The target was a glutaredoxin domain-containing protein from Bacteria division WOR-3.

Target sequence: MTAEKVALVFQIFAKENCPTCRKAQDVLSRLGVPAQVRYVDGPRATPENVAALAWHDWVDKMPLVLVTEETGANGPAGQTEKVIQRWDGSSIADRWFTVVRDWVSTHEVPGSDSPPPASA

Starting nanobody, numbered sequentially along the chain: EVQLVESGGGLVQPGGSLRLSCAASGRAISILREGWFRQAPGKGRELVASIKDESGRTYYPDSVEGRFTISRDNAKRMVYLQMNSLRAEDTAVYYCAASAKISRYERKDYWGQGTQVTVSS

Co-folded model of the target and the binder:
């Protein structure tokens, strides 16, 4: 994988009052993996997040967790985004910490091998 | 390897209608969904319609629901956006987009060059 201008970004599409969404956030935090949390309902929701979830496809069980390559290359009128991994609420179980840790170790995600970052 | 070209933009009065077209060329294998985005000056790109290839299921944000309709003609490799009851705030560059499955987990978006829609009295 060539990542010279490519950064891997974890995005969590989340609902308020969603235990599995909180678990996903906790897992990434404990692994030191930065993640963009994008709420689709409640006071932190934005129309942009709802539209983004609709573009990536609705899931039966929230959250939707994506890993994307954000290229800094000139895309017409903005960003070019490629999804390279996804999980949803049905796959986020007690062992998901191990699944993500192993995935991150094979994909050179910045900060993933360090002590957990300070609380956001 | 997928190229998208929009057409049909122009100047229209408030309350008017416009139909945008998006022609696809190149290999169109494994397209998962198609859609229309718009971008007004100084604003981010906004999804205004999408359609899933397999199911035909559509999505519209509240700002355009009931006024905009996305449709496809697979034989012609065309995607359309019918825009009715246009308002000044619909003024933007409109982009056709397609999301393609590259592999089991990987997806990539393809974009057209955009077509200008201006709603002005």
């Amino acid at each position: 994988m060539t990542a010279e201008k490519v950064a891997l970004v974890f995005q969590i599409f989340a609902k308020e009052n969603c235990p599995t969404c909180r678990k996903a956030q906790d897992v990434l935090s404990r692994l030191g993996v930065p993640a963009q949390v994008r709420y689709v309902d409640g006071p932190r929701a934005t129309p942009e997040n709802v539209a983004a979830l609709a573009w990536h496809d609705w899931v039966d069980k929230m959250p939707l967790v994506l890993v994307t390559e954000e290229t800094g290359a000139n895309g017409p009128a903005g960003q070019t985004e490629k999804v390279i991994q996804r999980w949803d609420g049905s796959s986020i179980a007690d062992r998901w910490f191990t699944v993500v840790r192993d995935w991150v170790s094979t994909h050179e995600v910045p900060g993933s091998d360090s002590p957990p970052p300070a609380s956001a | 390897e997928v190229q998208l070209v929009e057409s049909g933009g122009g100047l229209v009065q408030p309350g008017g209608s416009l139909r945008l077209s998006c022609a696809a060329s190149g290999r169109a294998i494994s397209i998962l969904r198609e859609g229309w985005f718009r971008q007004a000056p100084g604003k981010g790109r906004e999804l205004v319609a999408s359609i899933k290839d397999e199911s035909g299921r559509t999505y519209y944000p509240d700002s355009v629901e009931g006024r905009f309709t996305i449709s496809r003609d697979n034989a012609k490799r065309m995607v359309y956006l019918q825009m009715n009851s246009l308002r000044a705030e619909d003024t933007a560059v409109y982009y056709c987009a397609a999301s393609a499955k590259i592999s089991r987990y990987e997806r990539k978006d393809y974009w057209g060059q955009g077509t200008q829609v201006t709603v002005s009295s």

All structures and binding outcomes below came from computed predictions of the interface, and none was measured.

## Mutant 1: S99R+R107S

In the binder's CDR3, Ser99 rested against target Trp55, while Arg107 made a backbone hydrogen bond with target Val83 and lay against the like-charged Arg86. The prediction flagged a possible gain in affinity, and this mutant became the parent. Arg99 retained the Trp55 contact and reached target His56, hydrogen-bonding to its side chain and backbone. Ser107 kept the backbone bond without crowding Arg86. Longer reach at 99, less repulsion at 107, or both could have helped.

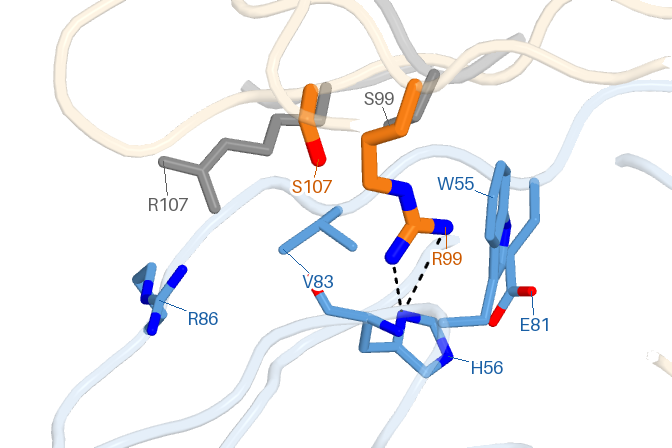
S99R+R107S near target Trp55, His56, Val83 and Arg86, with old side chains in gray, new ones in orange and target residues in blue. In every panel, a dashed line is a polar contact in that particular model; the description keeps to bonds found in a majority of the models.

## Mutant 2: G35I+A97M

Binder Gly35 in CDR1 grazed target Trp55, and Ala97 in CDR3 sat against the same ring. The computed verdict on binding was far worse, and the parent was retained. The mutant could not be placed reliably on the target. Both changes added bulk, so they may have filled the space that the indole needed.

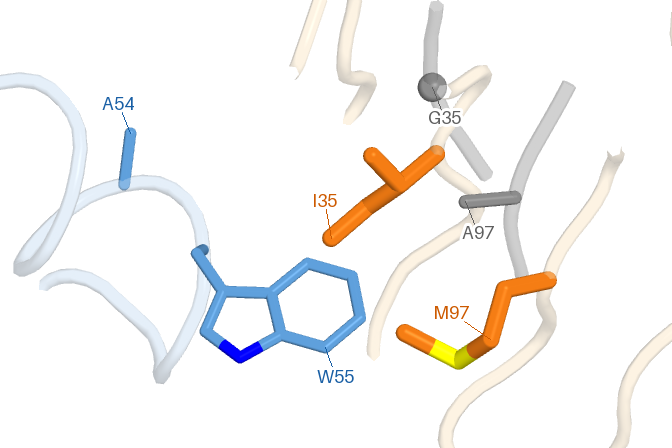
G35I+A97M with target Ala54 and Trp55.

## Mutant 3: K52R+Y59L

In the binder's CDR2, Lys52 formed a salt bridge with target Asp57, and Tyr59 covered Ala51 and Ala54 on the target helix. The model pointed to a probable large loss of affinity, so neither change was kept. Arg52 preserved the salt bridge and added contact with target Trp58, but Leu59 reached only Ala54. Binder Tyr95 also lost target Pro76. Poorer coverage of the helix was a plausible cause, although Arg52 could not be excluded.

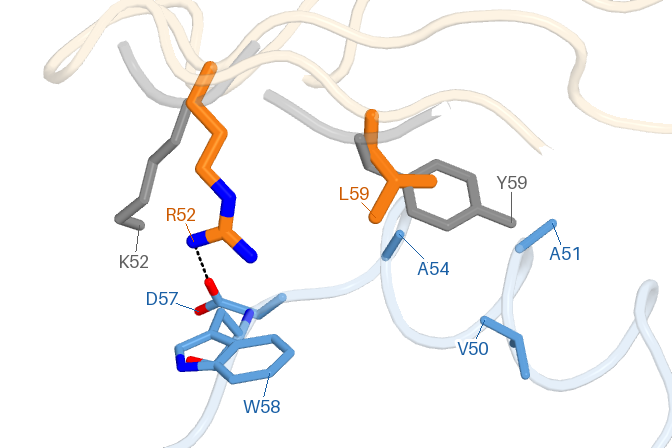
K52R+Y59L with target Ala51, Ala54, Asp57 and Trp58.

## Mutant 4: G35E+K52F

These changes replaced binder Gly35, at the edge of target Trp55, and Lys52, the partner of target Asp57. A large drop in predicted affinity was flagged, and the parent stood. No trustworthy complex emerged. Glutamate may have forced bulk and charge into the space beside Trp55, while phenylalanine had no polar group to offer Asp57.

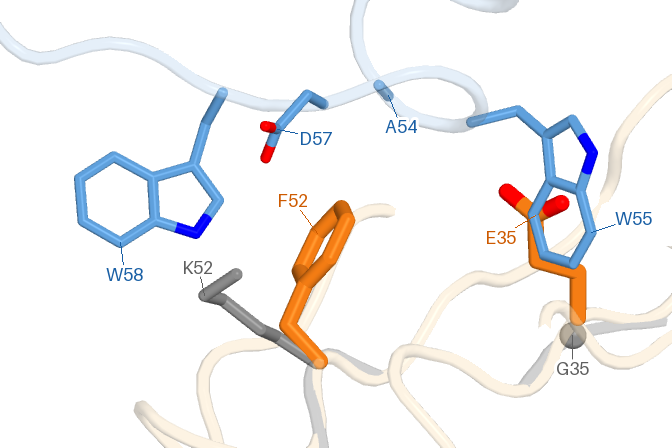
G35E+K52F laid onto the parent's pose, with target Ala54, Trp55, Asp57 and Trp58.

## Mutant 5: K108D

Binder Lys108 in CDR3 leaned on Thr80 in a target loop. Predicted binding held steady, and the change was not adopted. Asp108 contacted target Lys82 instead, and binder Asp109 no longer lay close to the like-charged target Glu81. Both shifts looked electrostatically reasonable, but they may have merely offset the lost Thr80 contact.

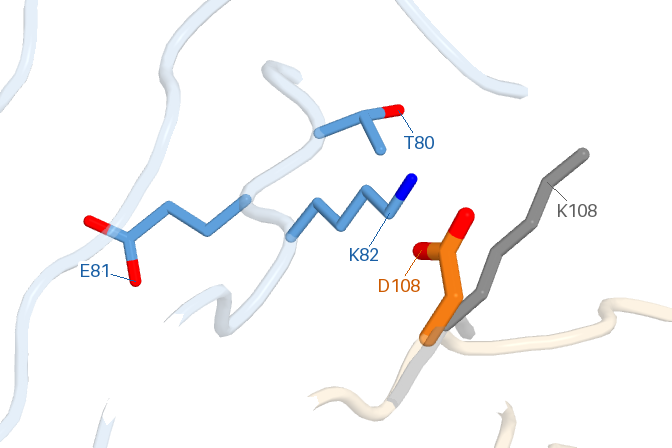
K108D with target Thr80, Glu81 and Lys82.

## Mutant 6: Y59H

This change altered only binder Tyr59, which lay across target Ala51 and Ala54. The modelled result read as a large loss of affinity, and tyrosine stayed. Like leucine before it, His59 touched only Ala54, and binder Tyr95 again lost target Pro76. The alanines expose a shallow, nonpolar helix face, which tyrosine's larger ring probably covered better than either replacement.

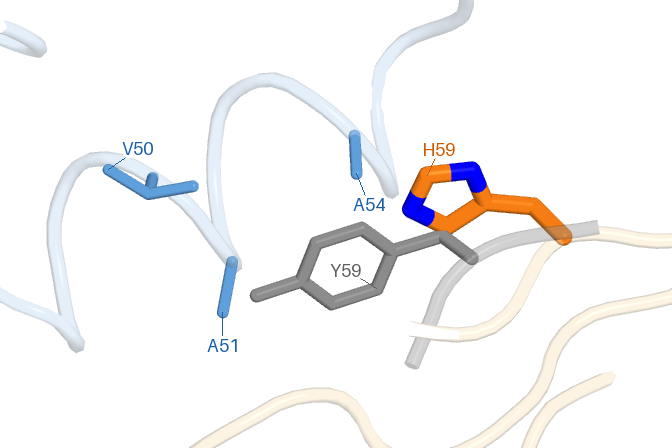
Y59H with target Val50, Ala51 and Ala54.

## Mutant 7: D109T

Binder Asp109 in CDR3 touched and hydrogen-bonded to target Trp55, but sat near the negative charge of target Glu81. The prediction flagged a possible affinity gain, making this the new parent. Thr109 kept both interactions with Trp55 and formed a backbone hydrogen bond with Glu81. Elsewhere, binder Arg99 gained a salt bridge with target Asp57, and binder Arg45 met target Pro76. Threonine probably suited the site because its hydroxyl could still bond to the indole without repelling Glu81.

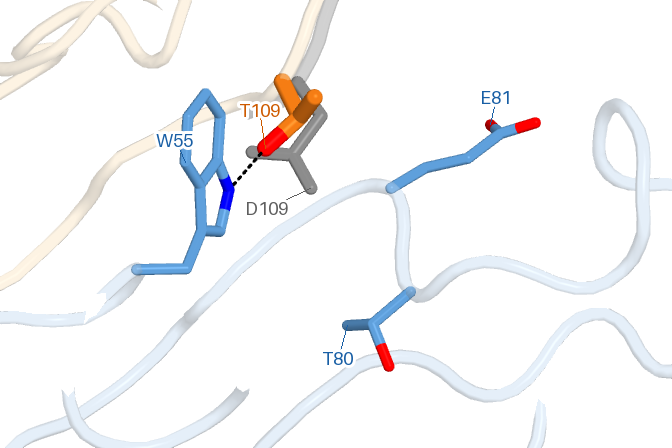
D109T with target Trp55, Thr80 and Glu81.

## Mutant 8: R99K+T109M

Binder Arg99 engaged target Trp55, His56 and Asp57, while Thr109 hydrogen-bonded to Trp55 and the Glu81 backbone. Computed binding worsened sharply, and both changes were discarded. The model found no dependable binding arrangement. Lysine retained the charge but lacked arginine's broad hydrogen-bonding group, and methionine removed the hydroxyl, so either might have weakened the hold around Trp55.

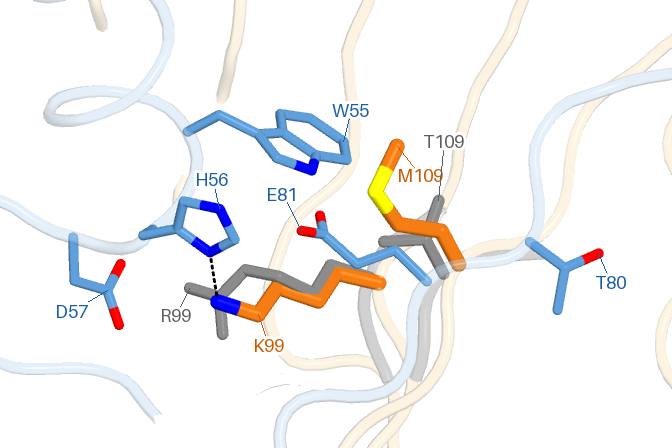
R99K+T109M with target Trp55, His56, Asp57 and Glu81.

## Mutant 9: E34D+S107R

Binder Glu34 in CDR1 made only marginal contact with target Trp55, and Ser107 paired with the backbone of target Val83. The predicted effect was probably a large loss of affinity, leaving the parent in place. Asp34 remained peripheral. Arg107 kept the backbone bond and lay against Val83, but brought positive charge back beside target Arg86. Binder Arg99 shifted its hydrogen bonding toward target His56 and lost the Asp57 salt bridge. Renewed repulsion would agree with mutant 1, although neither mutant isolated position 107.

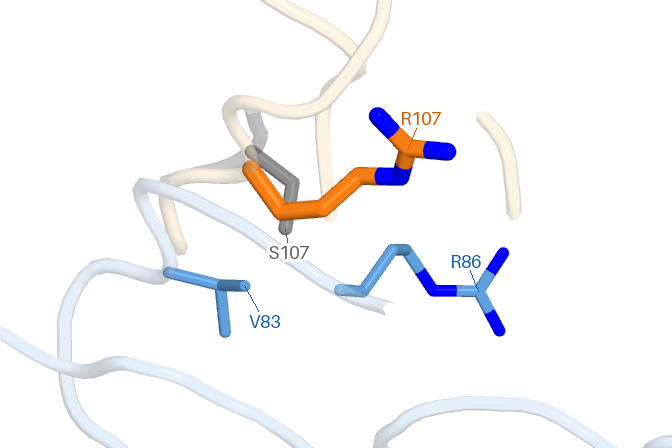
The S107R change with target Val83 and Arg86.

## Mutant 10: E34M+T109M

Binder Glu34 skirted target Trp55, whereas Thr109 hydrogen-bonded to it and to the backbone of target Glu81. The model flagged a steep fall in affinity, and the mutant was set aside. Met34 still scarcely reached the target. Met109 contacted Trp55 and Glu81 and kept the backbone bond, but lost the hydrogen bond to Trp55. Binder Arg99 also lost its salt bridge with target Asp57. Both Met109 mutants thus fared badly, suggesting a need for a small polar residue, though each carried a second change.

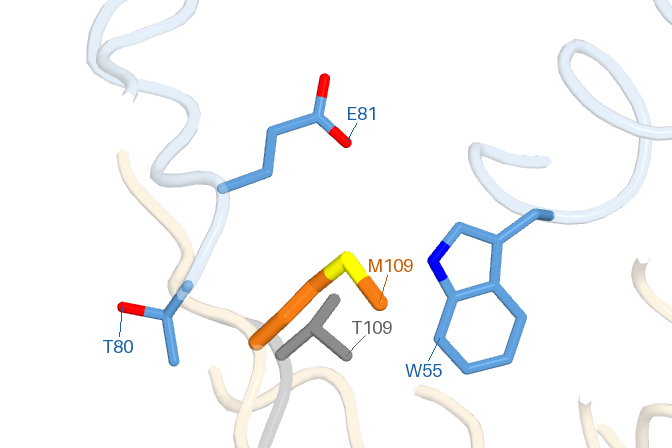
The T109M change with target Trp55, Thr80 and Glu81.

## Mutant 11: Y105T

Binder Tyr105 in CDR3 rested on Gln85 of the target strand. The computed verdict was essentially unchanged binding, and the parent was kept. Thr105 maintained that contact and added a hydrogen bond to the backbone of target Ile84. The aromatic ring appeared dispensable, and the new bond may have done little more than replace one with water.

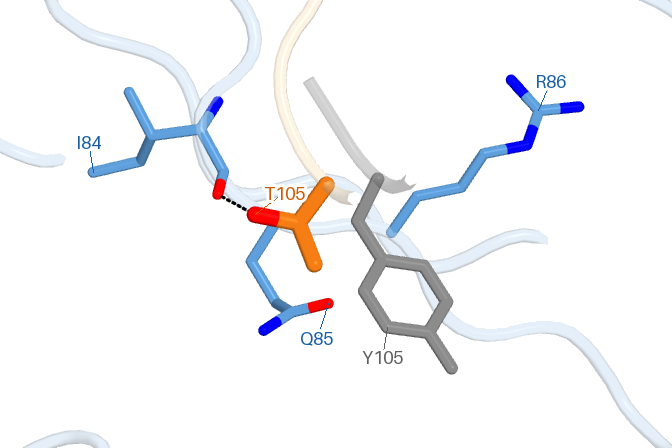
Y105T with target Ile84, Gln85 and Arg86.

## Mutant 12: K52N+K108D

Binder Lys52 was paired with target Asp57, while Lys108 now only brushed target Glu81 and Lys82. The prediction read as a probable gain in affinity, and both changes passed into the parent. Asn52 replaced the salt bridge with a hydrogen bond, and Asp108 settled against Lys82. Binder Arg33 gained target Ala54, and framework Phe37 gained target Pro76 and Thr80, while the Arg45 contact with Pro76 and the Thr109 backbone bond were lost.

The shorter asparagine may have allowed a closer fit. K108D alone had been neutral, which hinted at a role for Asn52, but that comparison involved an earlier parent.

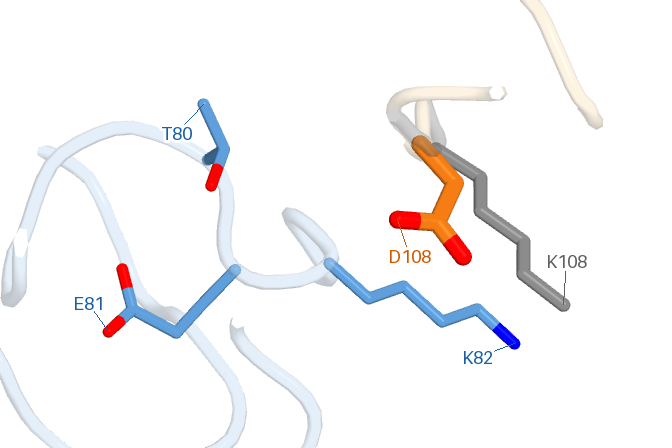
The K108D change with target Thr80, Glu81 and Lys82.

## Mutant 13: E34H+D108Q

Binder Glu34 lay at the fringe of target Trp55, and Asp108 sat against target Lys82. A possible loss of modelled affinity was flagged, so the parent remained. His34 added no contacts, and Gln108 touched target Thr80 instead of Lys82. Binder Phe37 lost target Pro76 and Thr80, and binder Arg45 lost target Asn74. The longer side chain at 108 may have displaced this loop from the framework, though His34 could also have contributed.

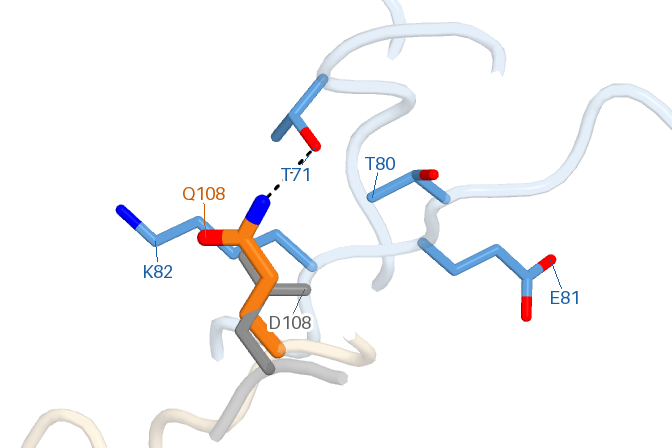
The D108Q change with target Thr80, Glu81 and Lys82.

## Mutant 14: S107T+D108E

Binder Ser107 bonded to the backbone of target Val83, next to the contact between Asp108 and target Lys82. Predicted binding worsened, and neither change was retained. Thr107 kept the backbone bond, but Glu108 moved to target Thr80. Binder Phe37 again lost Pro76 and Thr80, and Arg33 lost target Ala54. Contacts regained by binder Tyr95 and Thr109 apparently did not compensate. Glutamate resembled glutamine despite keeping the charge, suggesting that length mattered at 108 in this parent, although Thr107 was not tested alone.

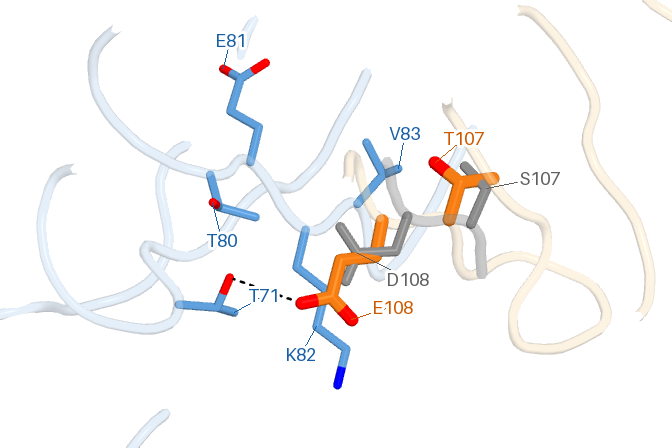
S107T+D108E with target Thr80, Glu81, Lys82 and Val83.

## Mutant 15: Y105V

Binder Tyr105 still lay against target Gln85. The model suggested no real difference in affinity, and the parent was unchanged. Val105 preserved the contact, although binder Tyr59 drew away from target Val50 and Trp58. Together with Thr105, this implied that a small branched residue, polar or not, could serve here as well as tyrosine.

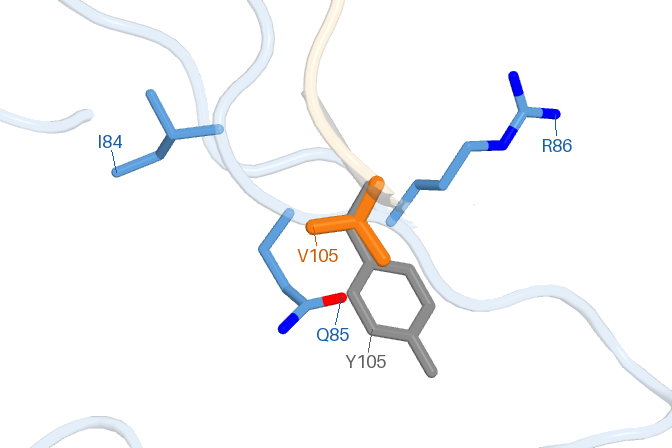
Y105V with target Ile84, Gln85 and Arg86.

## Mutant 16: R33I+E106W

Binder Arg33 in CDR1 contacted target Ala54 and Trp55, hydrogen-bonded to the Ala54 backbone and formed a salt bridge with Asp57. Glu106 in CDR3 touched target Ile84. The prediction flagged a large affinity loss, and the mutant was dropped. Ile33 lay against Trp55 and Asp57 without either polar interaction. Trp106 kept the Ile84 contact and bonded to its backbone, but several binder contacts with the target loop spanning Asn74 to Thr80 disappeared. Placing a nonpolar group against Asp57 was a likely cost, though the bulk of Trp106 may have added to it.

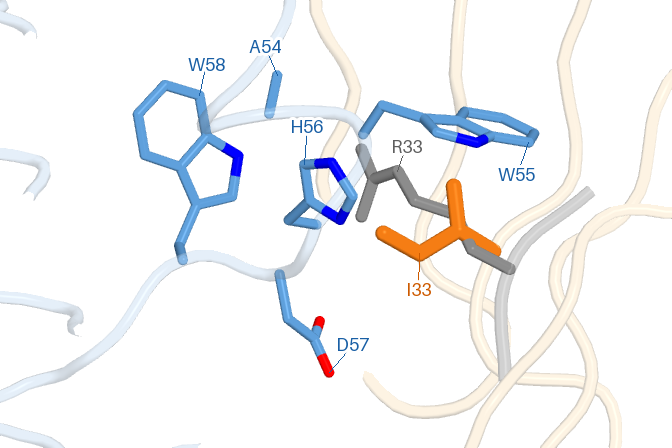
The R33I change with target Ala54, Trp55 and Asp57.

## Mutant 17: Y59L+S107Y

Binder Tyr59 spanned target Val50, Ala51, Ala54 and Trp58, and Ser107 held the backbone of target Val83. The computed verdict was much weaker binding, so the parent stayed. The mutant yielded no credible pose. Reduced coverage of the helix would fit the earlier replacements of Tyr59, and a bulky Tyr107 might also have disturbed the pairing with the target strand.

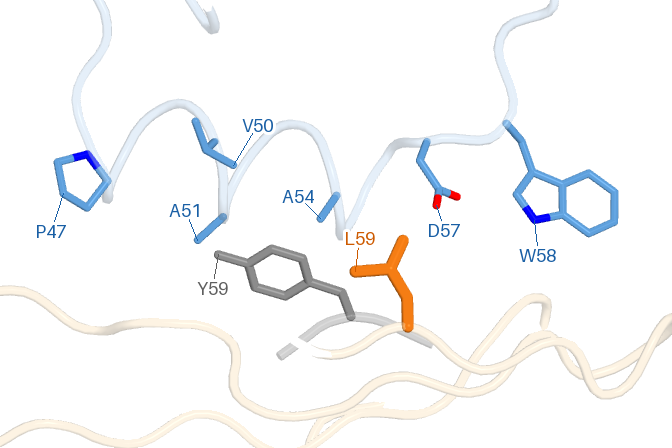
The Y59L change with target Val50, Ala51, Ala54 and Trp58.

## Mutant 18: R99Y

Binder Arg99 lay against target Trp55 and His56, hydrogen-bonded to their backbones and formed a salt bridge with Asp57, albeit near the like-charged Arg86. The predicted outcome was probably a loss of affinity, and arginine was kept. Tyr99 still touched Trp55 and His56 and bonded to the histidine side chain, but lost the backbone bonds and the salt bridge. Binder Phe37 and Arg45 also gave up interactions with the target loop. Arginine's polar interactions appeared to be worth more than relief from Arg86.

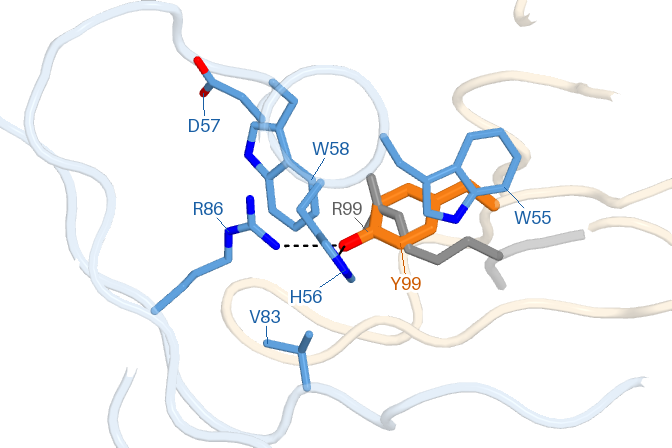
R99Y with target Trp55, His56, Asp57 and Arg86.

## Final design and target preferences

The best design was mutant 12, carrying K52N+S99R+R107S+K108D+D109T. Its interface was modelled with confidence, and its predicted binding was far better than that of the starting nanobody.

Final sequence: EVQLVESGGGLVQPGGSLRLSCAASGRAISILREGWFRQAPGKGRELVASINDESGRTYYPDSVEGRFTISRDNAKRMVYLQMNSLRAEDTAVYYCAARAKISRYESDTYWGQGTQVTVSS

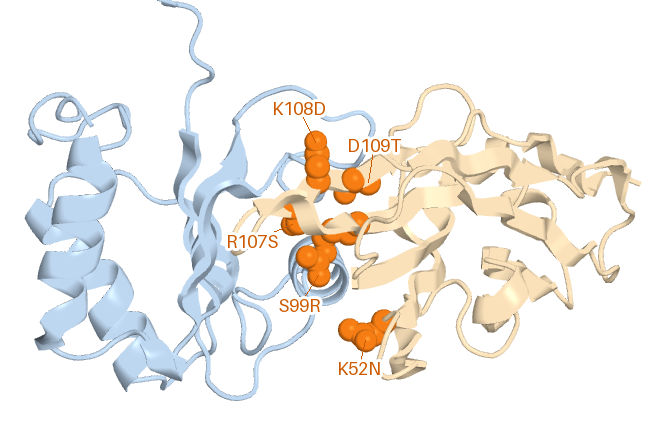
The final complex, with the target in pale blue, the binder in pale orange and side chains that differ from the start as orange spheres.

The predictions favored a binder built around target Trp55, enclosed by binder Phe37, Leu47, Ser50 and Ala97 and hydrogen-bonded by a small, neutral Thr109. The neighboring target backbone and Asp57 were best served by hydrogen-bond donors: arginine at binder positions 33 and 99, and asparagine at 52. The nonpolar face of the target helix called for the broad ring of Tyr59. Along the target strand and the loop before it, the preferred residues were short, with Ser107 pairing with the Val83 backbone and Asp108 beside Lys82, while framework Phe37, Arg45 and Trp111 held the loop. Position 105 tolerated tyrosine, threonine or valine.

The clearest predicted liabilities, each seen in a single change, were a smaller ring at 59, loss of arginine at 99 and negative charge at 109 near target Glu81. Paired changes argued more tentatively against bulk at 35 and 97, nonpolar residues at 33, 52 and 109, positive charge at 107 near target Arg86, and a longer replacement for Asp108. Every mutant altered at Glu34 also fared worse in the predictions, although its slight contact with the target offered no explanation and it was never changed alone.